Researcher: The target is a nucleic acid-binding protein from Thermococcus.

Target sequence: MTSLFLDSNVIIEFAKDNPRAVELLEHIFKHSFTAFVNGIVYSEVFFIFIKAKTGKSYWELKKNKSLVKETAEEFLKSLFPMLSIPNFLEVTSEIILLSIEVSRKYGLLPNDALILATCKFYGIKYLVSLDDDFKEACKKEGIVLIDSVEKLKEELTERGIPAKGDKKT

Starting minibinder: SRKHRIKMIVILMRKLIRQLKNGNLSEREIEKMIFLYKLLLDMFEDLEDEDDDDDDDDEDIEIAEELLEEFLEAIEEAAKKVKRR

Backbone model:
């Protein structure tokens, strides 16, 4: 059973009705994949959802707790199941230490570095994201960036399996 | 969109039901499933009460209602297994 880590980007793009994200997440959840998220993904998706629904700045939201309560109710009934049904991975102190090295090596911003470091720590080979910022780091770390159903199918067929490279060796 | 949300909820419920039938869930995992069941039931009750738009997602709503019954049954069976252990 293939393990996939879901970046906040793909869930946000699903919420925006991006056809590639919709098709990709539907395919992943319909089939026998093991999906993972962590607290970084949860926090990013929820905050972006609040901003999109309210149009308010961070400081305006701090002043208006009733607006946050209303938006949390909407989130609970919309995107929250997509974050709660996957397996939840903890962000440990070891992952934090790995993430600073990821930022030093690849220039990834803190949340992206924590996401990649989580994949490294748990040995998750596939990162699901439409964010091109991951491309170099994933390539260098042996993590496959999945940005479409076509890419996912390609990686899981005989043509997409590393055995092709082994045959040439 | 309401169409994509309903379709995704159907897909997620099928996955949860499979996990309940095939897994050795802890008591805490069963509590999470009960929470999700109540949440999804509440969502579908709200969707049934929403606007007069007669779109083609009525079939997915009917499937979701059927799956909610199956989900509750799967939770009850999984809870029995935990008590027997």
């Amino acid at each position: 059973m293939t393990s996939l880590f879901l970046d906040s980007n793909v869930i946000i793009e699903f919420a925006k009705d991006n056809p590639r994200a919709v098709e990709l997440l539907e395919h992943i959840f319909k089939h026998s994949f093991t999906a993972f998220v962590n607290g970084i993904v949860y926090s990013e998706v929820f905050f972006i959802f609040i901003k999109a629904k309210t149009g308010k700045s961070y400081w305006e939201l701090k002043k208006n707790k009733s607006l946050v309560k209303e938006t949390a109710e909407e989130f609970l009934k919309s995107l929250f199941p997509m974050l709660s049904i996957p397996n939840f991975l903890e962000v440990t102190s070891e992952i934090i230490l790995l993430s600073i090295e990821v930022s030093r090596k690849y220039g990834l911003l803190p949340n992206d570095a924590l996401i990649l470091a989580t994949c490294k720590f748990y040995g998750i080979k596939y990162l699901v994201s439409l964010d091109d910022d991951f491309k170099e780091a994933c390539k260098k770390e042996g993590i496959v960036l999945i940005d479409s159903v076509e890419k996912l199918k390609e990686e899981l067929t005989e043509r997409g399996i590393p055995a092709k490279g082994d045959k040439k060796t | 969109s309401r169409k994509h949300r309903i379709k995704m909820i159907v897909i997620l419920m099928r996955k949860l039901i499979r996990q309940l039938k095939n897994g050795n869930l802890s008591e805490r995992e069963i509590e999470k499933m009960i929470f999700l069941y109540k949440l999804l039931l509440d969502m579908f009750e709200d969707l049934e009460d929403e606007d007069d738009d007669d779109d083609d997602d009525d079939e997915d709503i009917e499937i979701a209602e059927e799956l909610l019954e199956e989900f509750l049954e799967a939770i009850e069976e999984a809870a029995k297994k935990v008590k027997r252990r």

Modeller: However plausible they seem, all the structures and binding effects here are computed rather than measured.

Researcher: Binder K7 forms a salt bridge with target E26, and binder M43 rests against target K77. Does K7D+M43F make this binder stickier?

Modeller: No, it is predicted to be far less sticky, with no reliable bound arrangement. Aspartate probably repels target E26, though the rigid phenylalanine could share the blame.

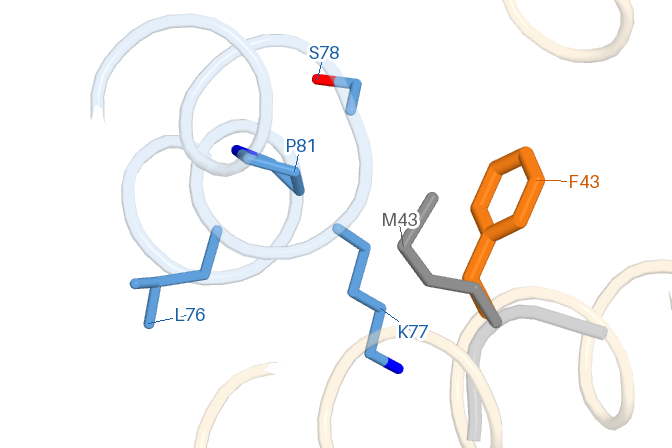
M43F near target L76, K77, S78 and P81, with the old side chain gray, the new one orange and target residues blue. Throughout, dashed lines are the polar contacts of just the one model drawn; only those that persist from model to model count as bonds in the text.

Researcher: Binder L12 touches target F29 and I85, while binder F35 meets target F80. Is L12K+F35L an upgrade?

Modeller: No, a large predicted downgrade, without a convincing complex. Burying lysine's charge among hydrophobic residues is likely costly, and leucine offers less surface than phenylalanine.

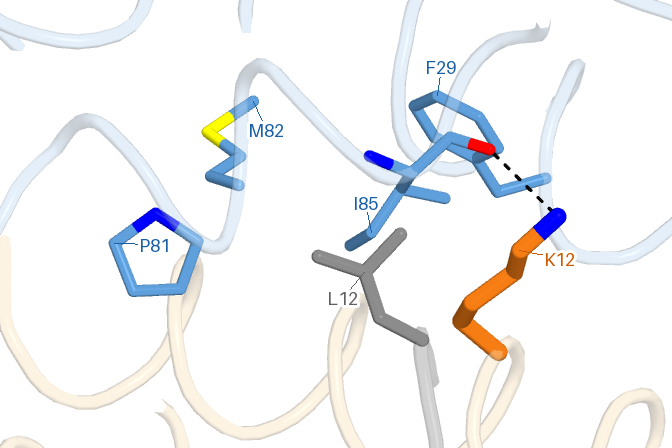
L12K beside target F29, P81, M82 and I85.

Researcher: Binder K32 hydrogen-bonds to the backbone of target S84, and binder L39 contacts target L76 and F80. Would K32L+L39M strengthen the grip?

Modeller: No, the modelled grip weakens sharply, and the binder's placement becomes uncertain. Leucine's side chain cannot make that hydrogen bond, and methionine may fit less snugly.

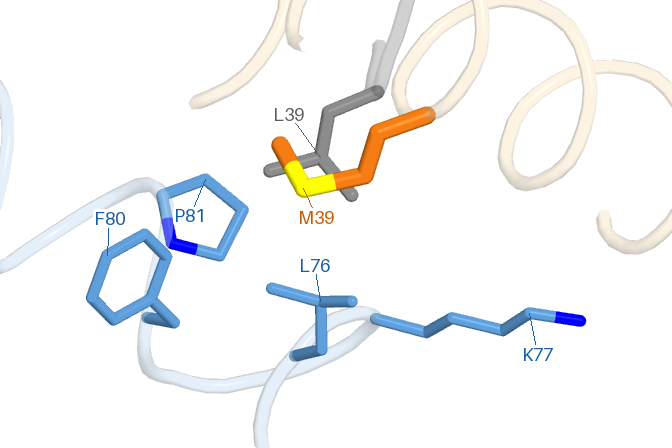
L39M near target L76, K77, F80 and P81.

Researcher: Binder H4 hydrogen-bonds to target D17 and touches V22, while binder K7 pairs with target E26. Tell me whether H4N+K7R binds better or worse than the current lead, still the starting design.

Modeller: Better, by prediction, so it becomes the current lead. Both replacements keep those contacts, and binder D42 now reaches target K77. Arginine's broad charged head may suit the glutamate better, but neither edit can be credited alone.

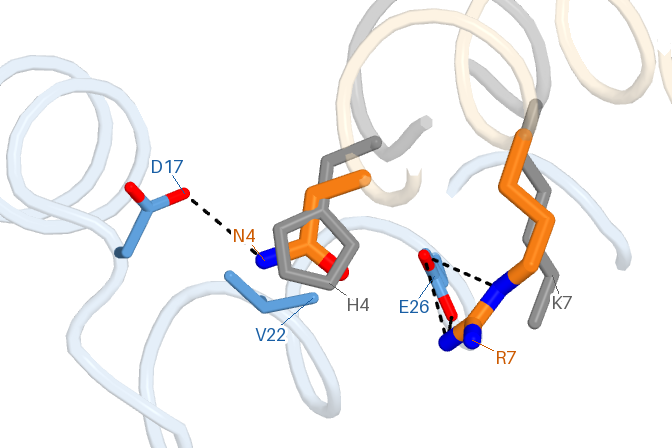
H4N+K7R with target D17, V22 and E26.

Researcher: Binder M8 nestles among target F14, L25, E26, F29 and M82. Binder I11 lies against target E26, F29 and K30. Does M8R+I11R reduce the hold?

Modeller: Yes, the expected hold is greatly reduced, and no dependable docking emerges. Despite the nearby glutamate, this patch is largely hydrophobic and probably accommodates two charged arginines poorly.

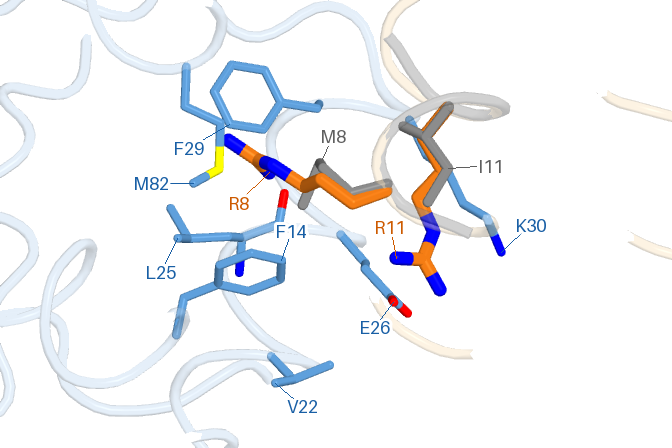
M8R+I11R, laid onto the earlier design's pose, with target F14, L25, E26, F29, K30 and M82.

Researcher: Binder Q19 has no lasting target contact, and binder D42 touches target K77. Does Q19D+D42E make it stickier?

Modeller: Yes, stickier in the predictions, and both edits join the current lead. Binder E42 forms a salt bridge with target K77, plausibly through its longer reach. Binder D19 still has no regular partner, though it may contribute, and binder L39 loses target F80.

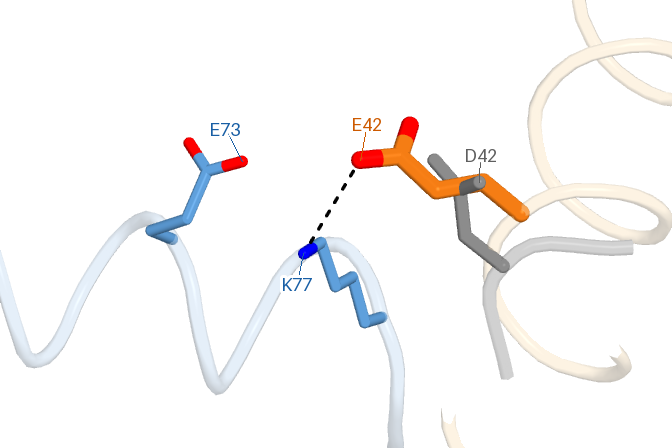
D42E near target E73 and K77.

Researcher: Binder F35 has been resting on target F80, and binder L39 now touches target L76 and P81. Is F35R+L39F an upgrade?

Modeller: No, a computed downgrade. Binder F39 adds target F80 to its contacts, but binder R35 finds no stable partner. Replacing an aromatic ring with a charge beside this nonpolar surface may outweigh the gain.

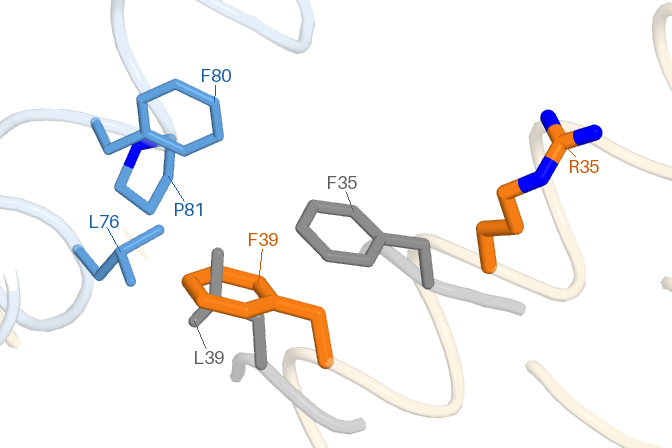
F35R+L39F beside target L76, F80 and P81.

Researcher: Binder L16 leans on target I85. Would L16N strengthen the grip?

Modeller: No, it weakens the predicted grip. The asparagine only grazes target P86. Some contacts appear elsewhere, but binder K15 loses target I85, and binder K32 loses its hydrogen bond to target S84. Leucine's nonpolar shape probably helps seat this edge of the interface.

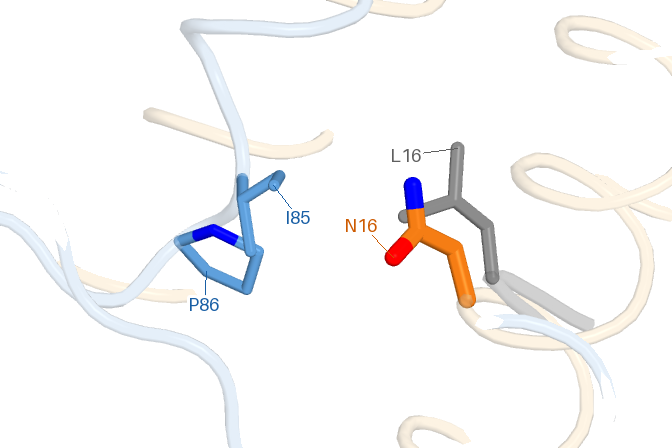
L16N near target I85 and P86.

Researcher: Binder L40, in the second helix, touches target P81. Tell me whether L40P binds better or worse than the current lead.

Modeller: Far worse, as modelled. The proline keeps no steady contact, binder K32 loses its bond to target S84, and binder E42 packs less against target K77. Proline lacks the backbone NH a helix relies on, so distortion could explain these wider losses.

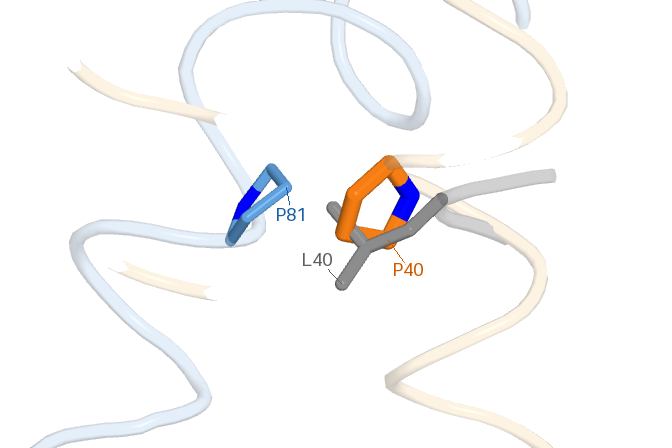
L40P beside target P81.

Researcher: Binder L39 and L40 both meet target P81, and the first also touches target L76. Does L39Y+L40E reduce the hold?

Modeller: Yes, the computed hold is reduced. The tyrosine keeps only target L76, and the glutamate merely brushes target P81. That proline's nonpolar ring probably prefers the two leucines.

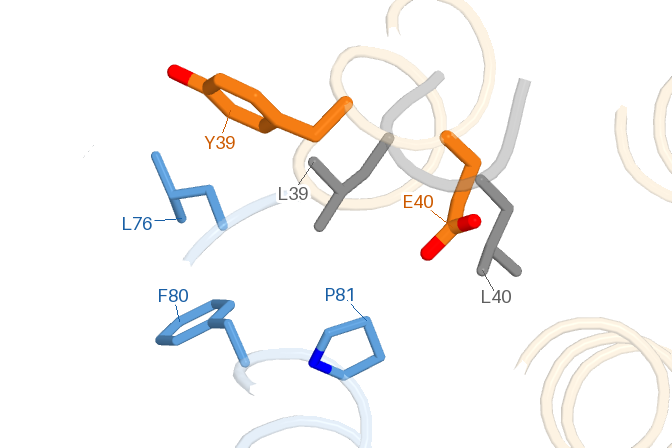
L39Y+L40E with target L76, F80 and P81.

Researcher: Binder E48, in the second helix, makes no consistent target contact. Does E48V make it stickier?

Modeller: Yes, it is predicted to be stickier and becomes the current lead. The valine has no steady contact either. However, binder R5 gains a salt bridge to target D17 and a hydrogen bond to the backbone of A15, and binder L36 meets target S84. Binder N4 loses target V22, and binder D46 loses its salt bridge to target K77. The effect seems indirect, and the contacts don't reveal its cause.

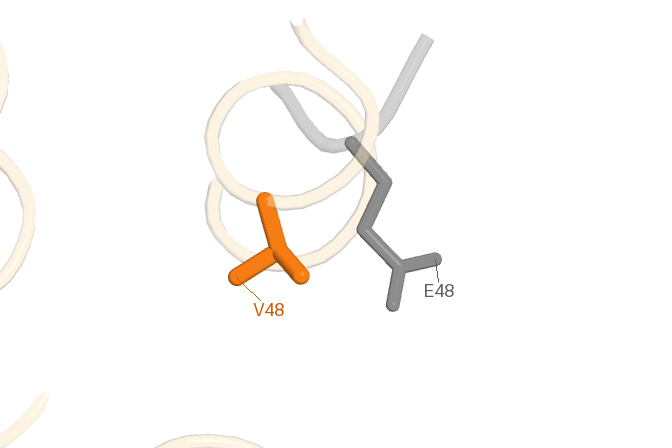
E48V, with no target residue close enough to draw.

Researcher: Binder R5 now engages target A15 and D17, while binder L12 touches target F29 and I85. Is R5A+L12V an upgrade?

Modeller: No, a steep predicted downgrade. Alanine loses both polar links, and valine trades target F29 for P81 and M82 while keeping I85. Binder S1, R7 and M8 also lose contacts, suggesting that the shorter side chains let the first helix shift.

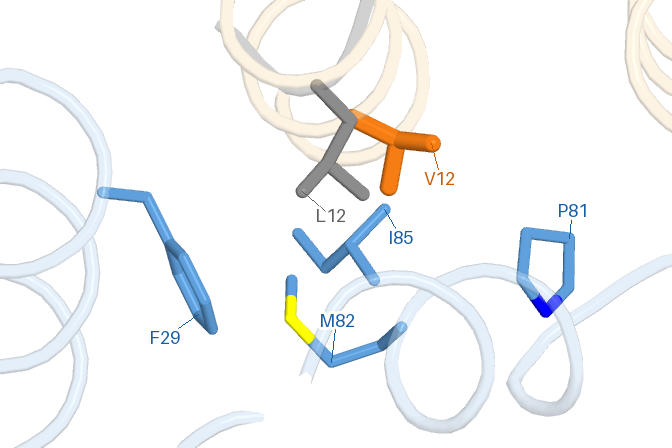
L12V among target F29, P81, M82 and I85.

Researcher: Binder M43 now spans target K77, S78 and P81. Would M43Y strengthen the grip?

Modeller: No, the expected grip weakens. Tyrosine keeps the first two but loses target P81. Binder D46 regains its salt bridge, while binder R18 loses a hydrogen bond to the backbone of target F29 and binder L36 leaves target S84. Flexible methionine probably follows this surface better than a rigid ring.

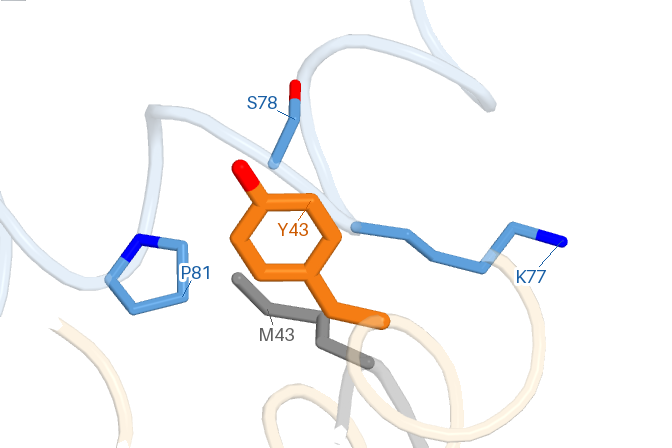
M43Y beside target K77, S78 and P81.

Researcher: Binder R7 pairs with target E26, and binder L16 touches target I85. Tell me whether R7F+L16Y binds better or worse than the current lead.

Modeller: Far worse in the predictions, with no trustworthy bound position. Phenylalanine cannot form the salt bridge, and tyrosine may crowd target I85. Either could be responsible.

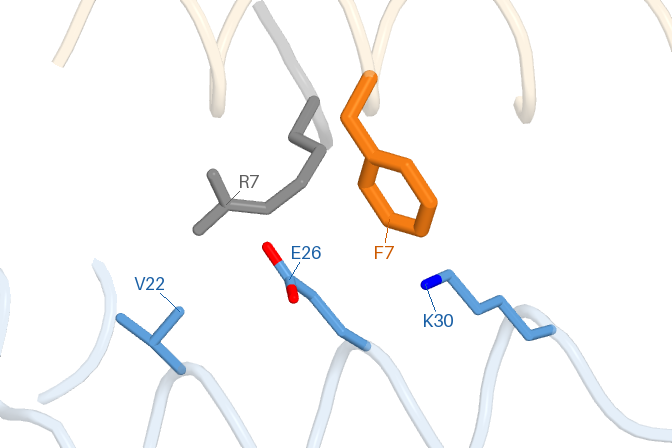
R7F near target V22, E26 and K30.

Researcher: Binder A79, in the third helix, has no sustained target contact. Does A79Q reduce the hold?

Modeller: No, the predicted hold is about the same, and the current lead stays. Glutamine also remains clear of the target, which likely explains the tolerance, although binder N4 regains target V22.

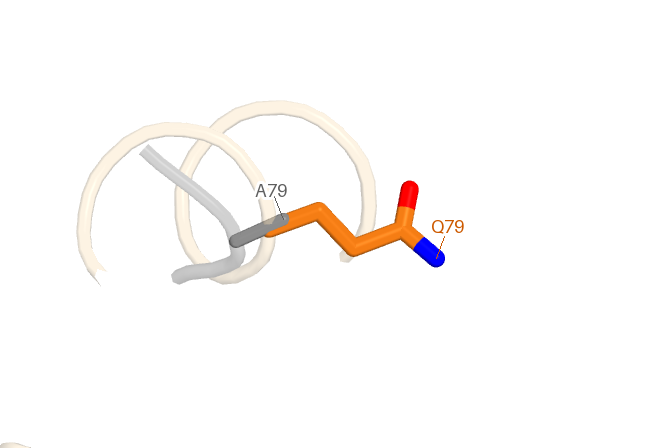
A79Q, with no target residue near enough to show.

Researcher: Binder R5 links to target A15 and D17, and binder M43 covers target K77, S78 and P81. Does R5Y+M43D make it stickier?

Modeller: No, much less sticky, as computed. The tyrosine instead hydrogen-bonds to the backbone of target K77 and touches S78, while the aspartate keeps only target K77. Losing arginine's charge pairing and methionine's nonpolar reach probably outweighs the new contacts.

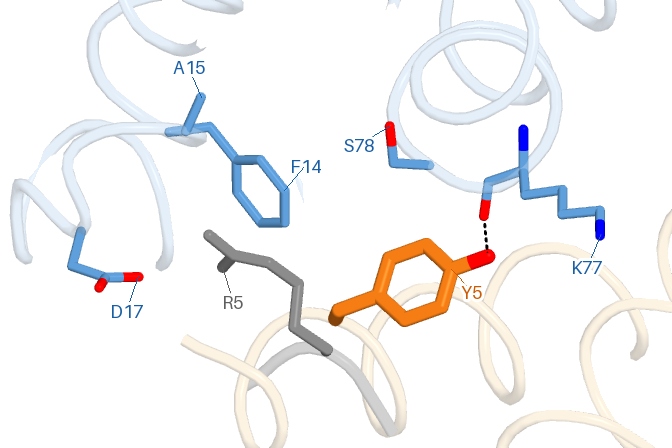
R5Y with target F14, A15, D17, K77 and S78.

Researcher: Which design is best overall?

Modeller: The one carrying H4N+K7R+Q19D+D42E+E48V. It is predicted to bind far better than the start, with a confidently modelled interface.

Final sequence: SRKNRIRMIVILMRKLIRDLKNGNLSEREIEKMIFLYKLLLEMFEDLVDEDDDDDDDDEDIEIAEELLEEFLEAIEEAAKKVKRR

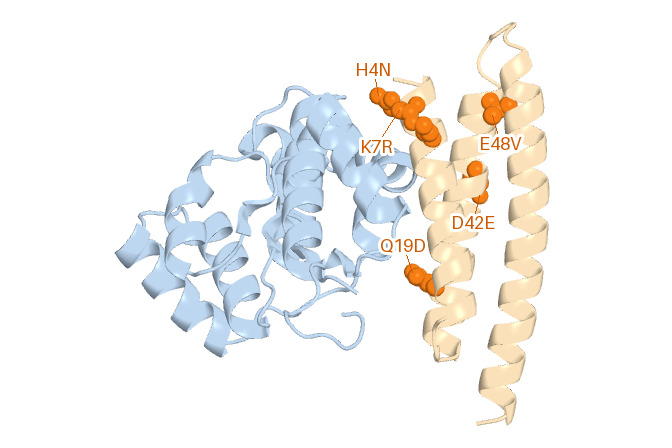
The final complex, with the target pale blue, the binder pale orange and side chains differing from the start as orange spheres.

Researcher: What does this target want from a binder?

Modeller: The predictions favor a hydrophobic center bordered by matched charges. On the binder's first helix, M8, I11, L12 and L16 cover the patch around target F14, F29, M82 and I85. On its second, F35, L36, L39, L40 and flexible M43 cover target L76, F80 and P81.

Around that center, they favor binder N4 and R5 facing target D17, R7 facing target E26, E42 facing target K77, and K32 donating a hydrogen bond to the backbone of target S84. Valine is also preferred to glutamate at binder position 48, for reasons that remain unclear.

They disfavor charges in the hydrophobic patches, removing the arginines at binder positions 5 and 7, and larger rings at 39, though that evidence comes from paired edits. Single edits argue directly against asparagine at binder position 16, proline at 40 and tyrosine at 43.